# A nanobody against an acyl carrier protein

The target was an acyl carrier protein from Chloroflexota.

Target sequence: MSVSPSVEETVKKIVMRIVRKKEDEYSPNATFEDMKADSLDIVQILVAVEDTYDIEIPDEDLEDVTDMESFVTVIERIIAEKE

Starting nanobody, numbered sequentially along the chain: QVQLVESGGGLVQAGGSLRLSCAVSGRVPGYYETGWFRQAPGKEREFVATIISAVGFTLYADSVKGRFTISRDTAKNMVFLQMNSLKIEDTALYYCAVIVYRRLPGGSVSGSPAYWGQGTQVTVSS

Structure prediction before any mutation:
Amino acid sequence: MSVSPSVEETVKKIVMRIVRKKEDEYSPNATFEDMKADSLDIVQILVAVEDTYDIEIPDEDLEDVTDMESFVTVIERIIAEKE
Amino acid sequence: QVQLVESGGGLVQAGGSLRLSCAVSGRVPGYYETGWFRQAPGKEREFVATIISAVGFTLYADSVKGRFTISRDTAKNMVFLQMNSLKIEDTALYYCAVIVYRRLPGGSVSGSPAYWGQGTQVTVSS
């Protein structure tokens, strides 16, 4: 029986693929700037997450996102509210 | 129907400060960023600074880092450019622009400038 990956594990794979870095460079405390993401990278990450979970992420929910941990928390909340 | 109105330009002595404002009216569909570009006579339009609406992330051209600060007032749908330590080479027509992102077939994303303001003149004198 396989266990579904966590939201954090899924987000990590998406982010690191799009910013073109190895997964071991990920830190929950990293910012998009720390990851050297540009504007296109950030939007691609948002779209990939929305597609993966079949959600829409409202702009206002992202206003306080500063690092990967806060980003993951927002996504977890939106997924939970979908139920 | 998105409209952009710039204000705050003017004449200022070198070393001085100005604050530009961009009022964004109407609804921008999807993900977007709002930014400032500038064009001096006889030169190509160049990027100055941008803020990504979704996450408040800012980027600056190297020539303005440390001197210019972009910020936003989300409630009023306004974007600001605080320009400090102005130099003669900062003289230009400054444009506000909205870059809209769209999904492409195959799941990738592209961004392109969709809306431009009329521009506000900044003139820096010695």
């Amino acid at each position: 029986m396989s266990v579904s990956p966590s939201v954090e594990e899924t987000v990590k794979k998406i982010v690191m693929r799009i910013v073109r870095k190895k997964e071991d460079e990920y830190s929950p405390n990293a910012t998009f700037e720390d990851m050297k993401a540009d504007s296109l990278d950030i939007v691609q990450i948002l779209v990939a997450v929305e597609d993966t979970y079949d959600i829409e992420i409202p702009d206002e929910d992202l206003e306080d996102v500063t690092d990967m941990e806060s980003f993951v928390t927002v996504i977890e909340r939106i997924i939970a509210e979908k139920e | 129907q998105v409209q952009l109105v710039e204000s705050g330009g003017g004449l200022v002595q070198a070393g001085g400060s100005l604050r530009l404002s961009c009022a964004v009216s109407g609804r921008v569909p999807g993900y977007y960023e709002t930014g400032w570009f500038r064009q001096a006579p006889g030169k190509e339009r160049e990027f100055v600074a941008t803020i990504i609406s979704a996450v408040g992330f800012t980027l600056y051209a190297d020539s303005v880092k440390g001197r210019f600060t972009i910020s936003r007032d989300t409630a009023k749908n306004m974007v600001f450019l605080q320009m400090n330590s102005l130099k003669i080479e900062d003289t230009a027509l400054y444009y506000c622009a909205v870059i809209v992102y769209r999904r492409l077939p195959g799941g990738s994303v592209s961004g392109s400038p969709a809306y431009w303001g009329q521009g506000t003149q900044v003139t820096v004198s010695s």

All structures and changes in binding described here came from prediction, and none was measured.

## Around the target's Ser39

The first variant changed the nanobody's glutamate 33 to tyrosine, which was computed to be unfavorable. Glu33, in CDR1, had hydrogen-bonded to the target's Ser39, and with tyrosine there the complex could not be modelled reliably. The ring may have been too bulky for a site that suited a carboxylate. The starting design was kept.

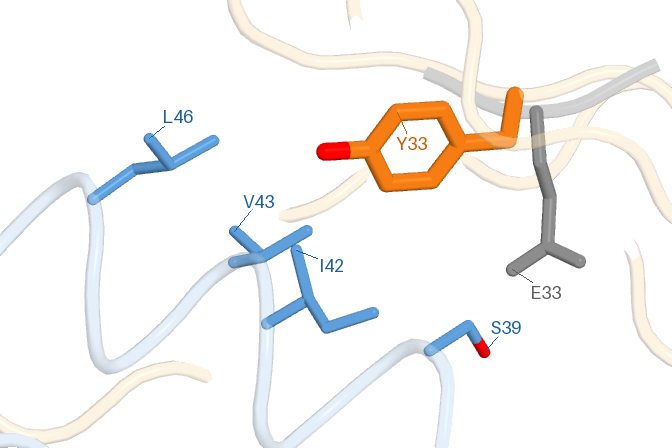
Glutamate 33 to tyrosine near the target's Ser39, Ile42, Val43 and Leu46, with the old side chain gray, the new one orange and target residues blue. Each close-up shows one of several predicted models, with close polar atoms joined by dashes; the text counts only contacts that most of the models share.

Replacing tyrosine 32 with phenylalanine and phenylalanine 57 with tryptophan gave what was expected to be a weaker binder. The nanobody's Tyr32 had made no consistent contact, while its Phe57, in CDR2, had rested on the target's Phe32, Glu33 and Ile42. Again no dependable binding mode emerged. Crowding by the larger indole was plausible, but either replacement could have been responsible, and both were dropped.

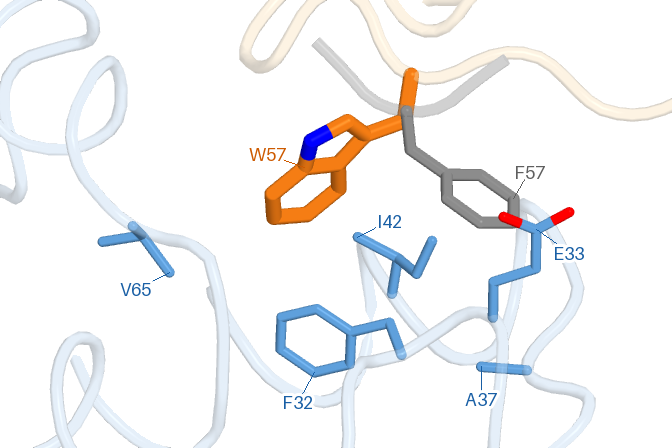
Phenylalanine 57 to tryptophan, with the target's Phe32, Glu33, Ala37, Ile42 and Val65.

Next came leucine 59 to arginine in CDR2 and serine 108 to tyrosine in CDR3, a pair computed to be favorable. Leu59 had only grazed the target's Ser39, whereas arginine hydrogen-bonded to it, a natural role for a long polar side chain beside a hydroxyl. Position 108 stayed at the fringe of the target's Gln44. The nanobody's Phe57 also gained contact with the target's Asp38, and the backbone of its Val109 bonded to Gln44. Although the credit could not be divided, both replacements were carried forward.

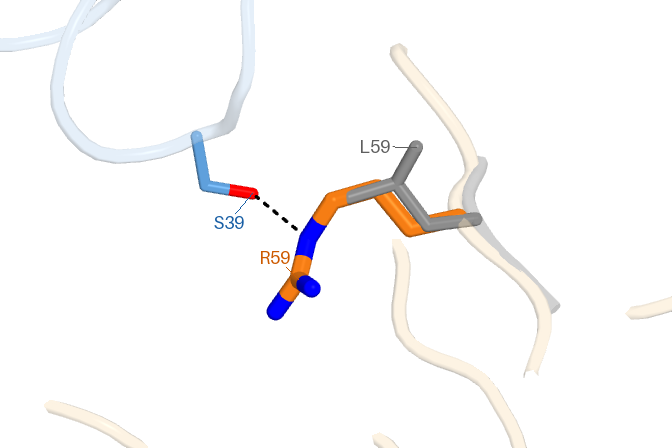
Leucine 59 to arginine, beside the target's Ser39.

## The target's nonpolar face and its rim

With tyrosine 31 changed to valine and serine 53 to aspartate, the nanobody was expected to be a much weaker binder than the best design so far. Its Tyr31 had lain across the target's Val43, Leu46, Val47 and Glu50, hydrogen-bonding to the last, and its Ser53 had brushed the target's Asp59. The variant could not be placed with confidence. Valine probably covered too little of that helical surface, and aspartate may have repelled Asp59. Neither was retained.

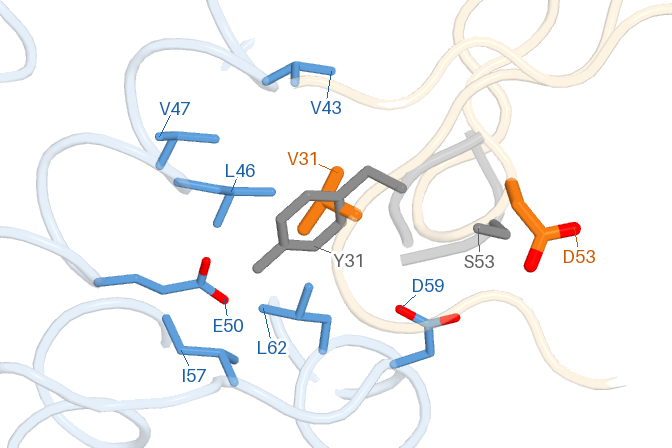
Tyrosine 31 to valine and serine 53 to aspartate, with target residues including Val43, Leu46, Val47, Glu50 and Asp59.

Valine 55 to phenylalanine, made together with serine 110 to glutamate, was computed to be favorable. In CDR2, Val55 had reached the target's Ile42 and Leu62. The phenyl ring kept those and extended to Phe32, Leu46, Val65 and Phe71, apparently filling a hydrophobic pocket. The nanobody's Tyr31 also gained a hydrogen bond to the backbone of the target's Ile57. Position 110 made no lasting contact before or after, so the ring was the likelier cause, though it was never tested alone. This became the best design so far.

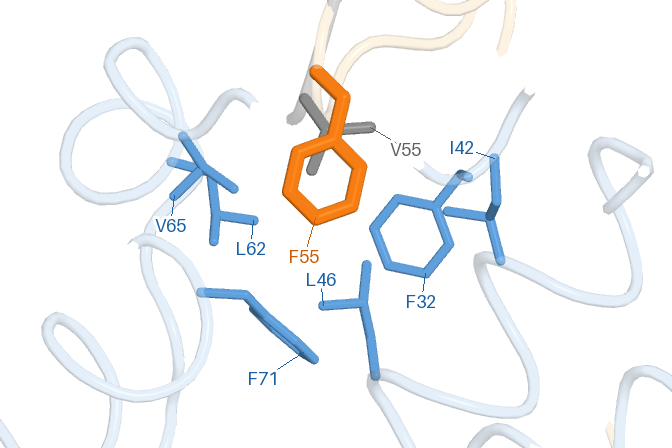
Valine 55 to phenylalanine among the target's Phe32, Ile42, Leu46, Leu62, Val65 and Phe71.

A weaker binder was expected from arginine 27 to glycine combined with glycine 30 to alanine. Neither CDR1 position had held a stable contact, and Ala30 merely skimmed the target's Asp59. The nanobody's Val109 picked up the target's Leu40, but Tyr31 lost its bond to the target's Ile57 backbone. Moving a glycine can alter a loop's preferred shape, which might have disturbed Tyr31. The pair was discarded.

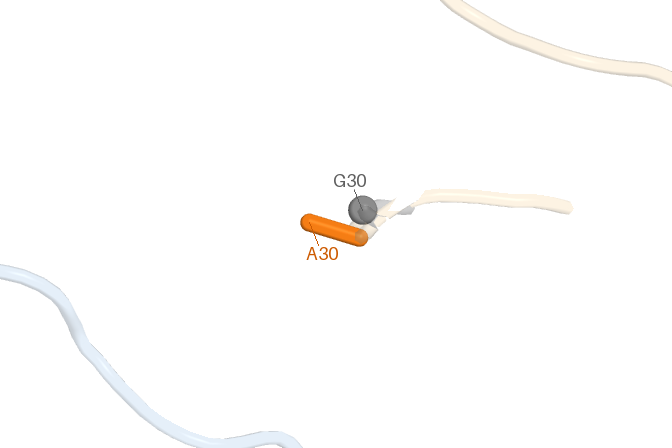
Glycine 30 to alanine, with no target residue near enough to be drawn.

Changing tyrosine 31 to arginine and tyrosine 108 to proline was computed to be unfavorable. Arg31 kept contact with the target's Val43 and Leu46 and the bond to Ile57, and formed salt bridges with Glu50 and Asp59. However, it no longer covered Val47, and the nanobody's Arg103 lost its own salt bridge to Glu50. Pro108, like the tyrosine, hardly met the target's Gln44. The new charge pairs perhaps failed to repay the lost aromatic packing, although proline could also have strained CDR3. Both tyrosines stayed.

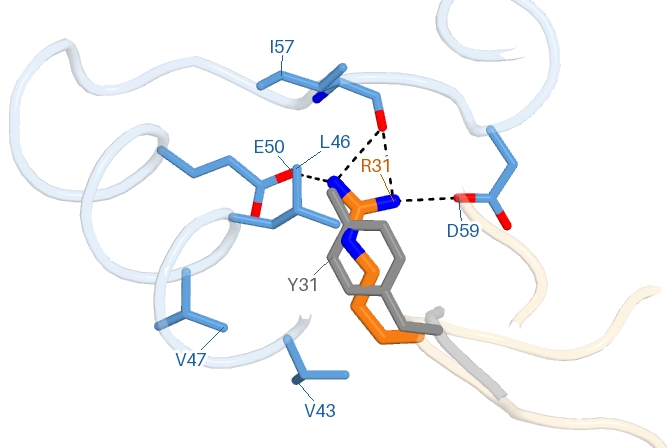
Tyrosine 31 to arginine, with the target's Val43, Leu46, Val47, Glu50, Ile57 and Asp59.

On its own, tyrosine 31 to proline was expected to yield a weaker binder and was not kept. Proline touched only the target's Val43, giving up Leu46, Val47 and the hydrogen bonds to Glu50 and Ile57. This suggested that the site rewarded tyrosine's combination of a broad ring and a polar tip, though proline's backbone constraint may have contributed.

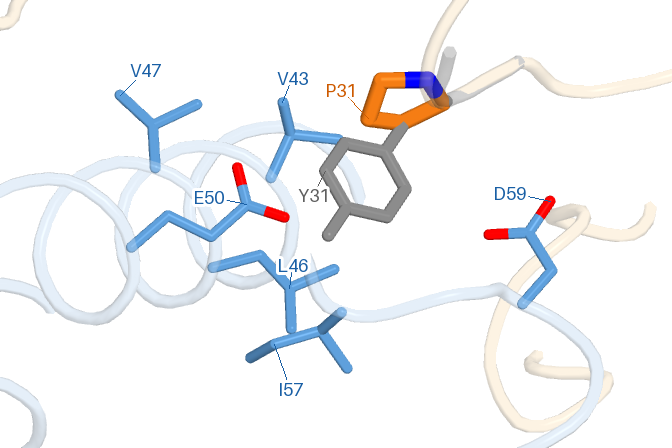
Tyrosine 31 to proline, shown with the target's Val43, Leu46, Val47, Glu50, Ile57 and Asp59.

## CDR3 along the target helix

Replacing arginine 103 with isoleucine was computed to be unfavorable. Arg103 had leaned on the target's Val47 while forming salt bridges with Glu50 and Asp51, and isoleucine preserved only the nonpolar contact. Tyr31's bond to the target's Ile57 also went, while the nanobody's Thr74 and Val109 gained contacts with the target's Glu63 and Leu40, respectively. The acidic end of the helix seemed to need a positive partner, and arginine remained.

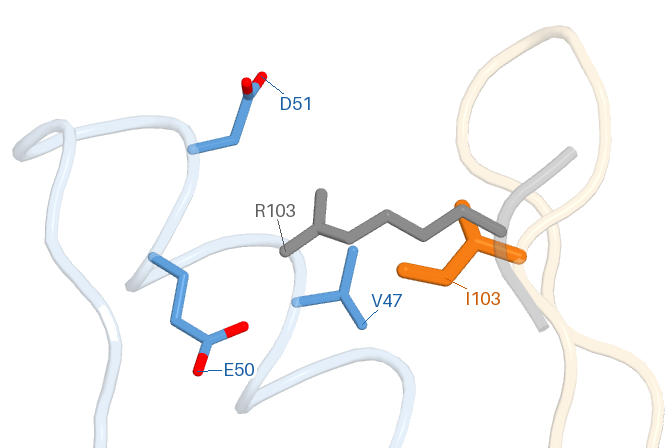
Arginine 103 to isoleucine, facing the target's Val47, Glu50 and Asp51.

Glycine 107 to serine was computed to be roughly neutral. Glycine had sat in light contact with the target's Gln44 and Val47, and serine hydrogen-bonded to Asp51. Such a bond may gain little when water can satisfy both partners equally well. The best design so far was unchanged.

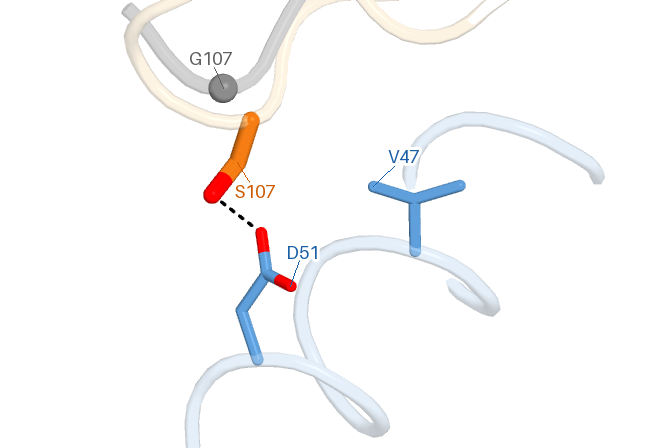
Glycine 107 to serine, near the target's Val47 and Asp51.

The variant carrying arginine 59 to lysine and valine 109 to alanine was expected to be a weaker binder. Lysine lost the hydrogen bond to the target's Ser39. Val109 had nestled against the target's Val43, Gln44 and Val47, with a backbone bond to Gln44, whereas alanine just grazed Leu40. The nanobody's Tyr31, Phe57 and Arg103 each shed a contact while its Thr74 and Tyr108 gained some, suggesting a shifted pose. Either shortened side chain could have caused this, and neither was adopted.

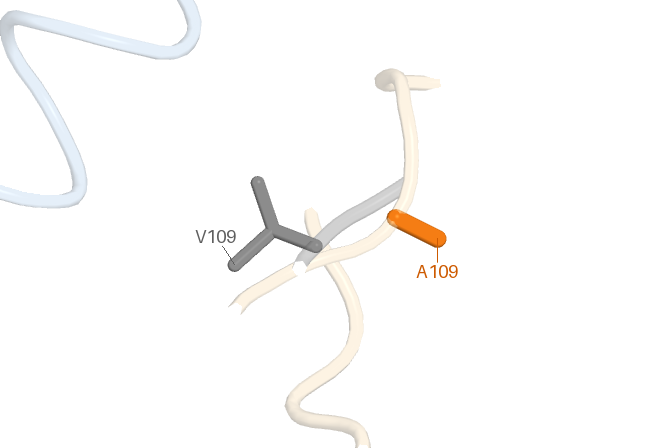
Valine 109 to alanine, with the old binder laid onto the new pose and no target residue close enough to be drawn.

## Contacts from Ile42 to Asp51 of the target

Isoleucine 52 to leucine, alone, was computed to be strongly favorable. In CDR2, Ile52 had contacted the target's Ser39 and Ile42, while leucine lay against Ile42 and Val43. The nanobody's Val109 gained the target's Leu40, and its Phe57 left the target's Glu33. Branching one carbon farther from the backbone probably matched the nonpolar helix face better, although these modest shifts did not fully explain so large an effect. The variant became the best design so far.

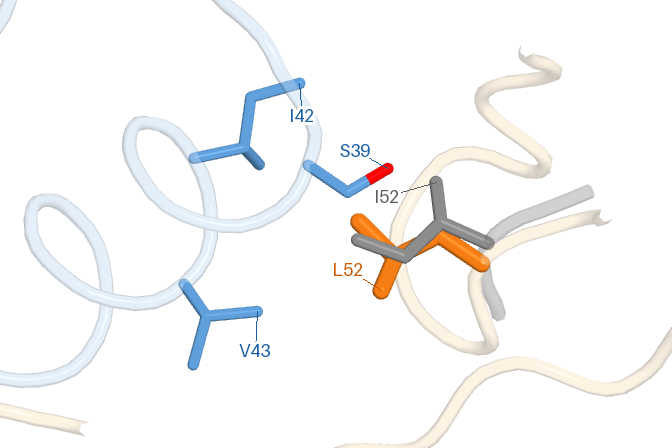
Isoleucine 52 to leucine, against the target's Ser39, Ile42 and Val43.

Arginine 103 to lysine was expected to bind about as well. Lysine retained the target's Val47 and the salt bridge to Asp51, but not that to Glu50. Taken with the isoleucine result, this implied that positive charge mattered more than which basic residue supplied it. Arginine was left in place.

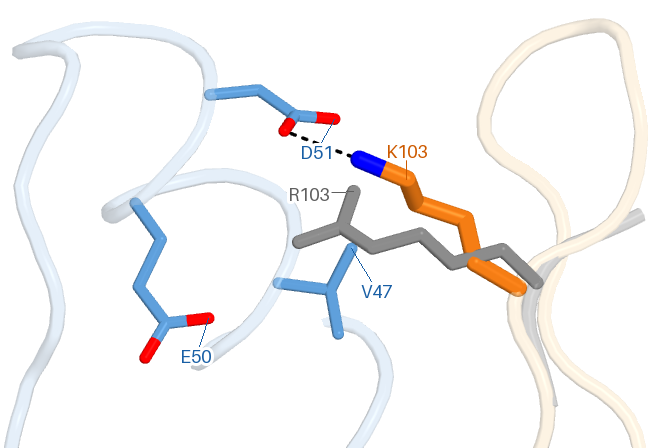
Arginine 103 to lysine, with the target's Val47, Glu50 and Asp51.

Glycine 107 to serine, now made alongside Leu52, was again computed to be about neutral. The backbone at 107 bonded to the target's Gln44 with either residue. Serine added its bond to Asp51, but the nanobody's Val109 slipped off the target's Leu40, possibly offsetting any gain. Glycine stayed.

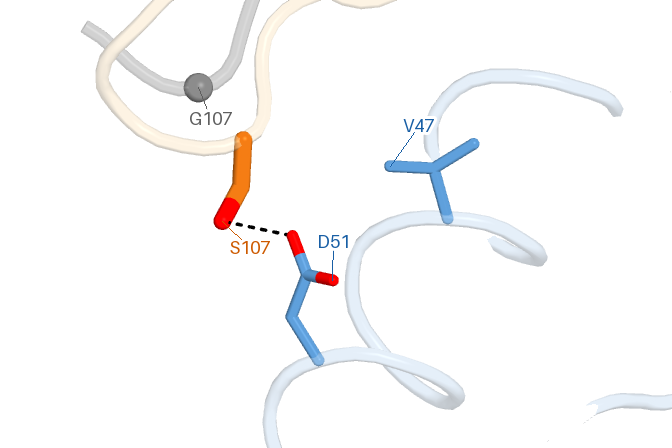
Glycine 107 to serine in the Leu52 design, beside the target's Val47 and Asp51.

Changing tyrosine 101 to methionine produced what was expected to be a weaker binder, and it was set aside. The CDR3 tyrosine had spanned the target's Leu40 and Val43. Methionine reached only Val43, and the nanobody's Val109 lost its backbone bond to the target's Gln44. A rigid ring presumably covered this surface and braced the loop better than a flexible chain.

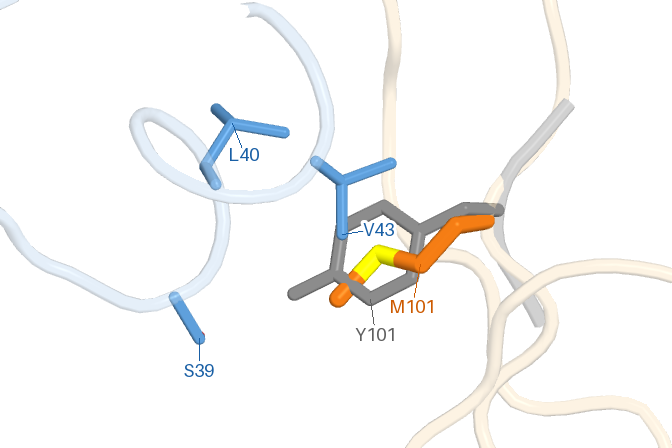
Tyrosine 101 to methionine, near the target's Ser39, Leu40 and Val43.

Tyrosine 31 to asparagine with phenylalanine 57 to leucine was computed to be unfavorable. Asn31 held only the target's Val43 and made none of tyrosine's hydrogen bonds, while Leu57 kept the target's Asp38 and Ile42 but lost Ser39. The nanobody's Leu52 retreated from Val43 to Ser39, and its Ser53 bonded to the target's Asp59. Losing the ring at 31 fitted the earlier pattern, but Leu57 could have shared the cost. Neither was carried forward.

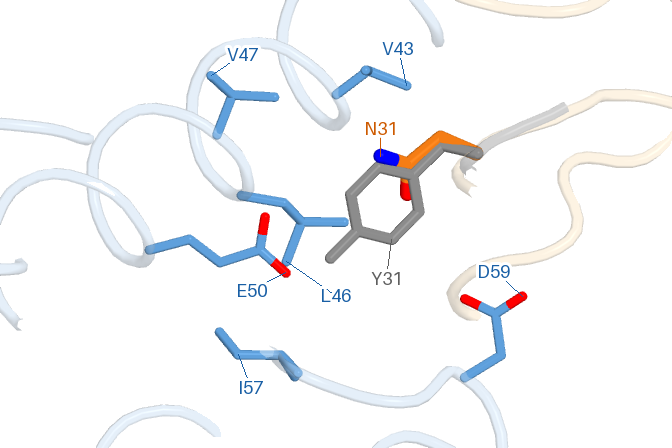
Tyrosine 31 to asparagine, with the target's Val43, Leu46, Val47, Glu50, Ile57 and Asp59.

## The overall interface

The best design overall carried Leu52, Phe55, Arg59, Tyr108 and Glu110. It had a confidently modelled interface and was expected to be a much stronger binder than the starting nanobody.

Final sequence: QVQLVESGGGLVQAGGSLRLSCAVSGRVPGYYETGWFRQAPGKEREFVATILSAFGFTRYADSVKGRFTISRDTAKNMVFLQMNSLKIEDTALYYCAVIVYRRLPGGYVEGSPAYWGQGTQVTVSS

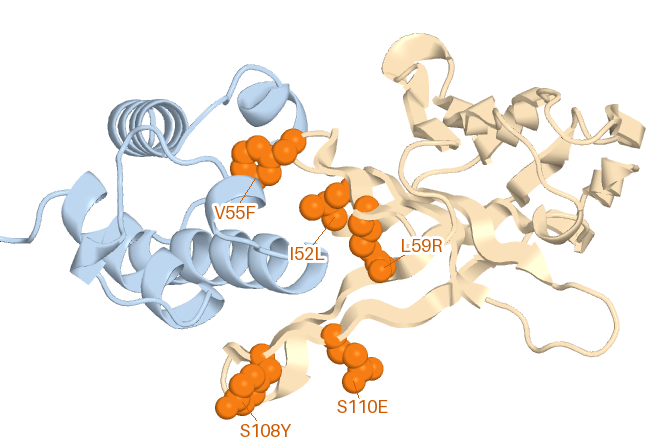
The whole final complex, with the target pale blue, the nanobody pale orange and side chains that differ from the start as orange spheres.

The predictions favored close nonpolar coverage of the target helix bearing Leu40, Ile42, Val43, Leu46 and Val47. On the nanobody, that meant leucine at 52, tyrosines at 31 and 101 and, on evidence from paired replacements, valine at 109, phenylalanine at 57 and a phenylalanine at 55 reaching toward the target's Phe32, Leu62, Val65 and Phe71. Around this core, they favored Glu33 and probably Arg59 as partners for the target's Ser39, and arginine or lysine at 103 facing its Asp51.

They disfavored every variant that removed Tyr31, as well as a ring at 33, methionine at 101 and loss of the charge at 103. Added polar contacts at the rim brought no predicted gain from serine at 107, and did not rescue variants that gave up aromatic packing.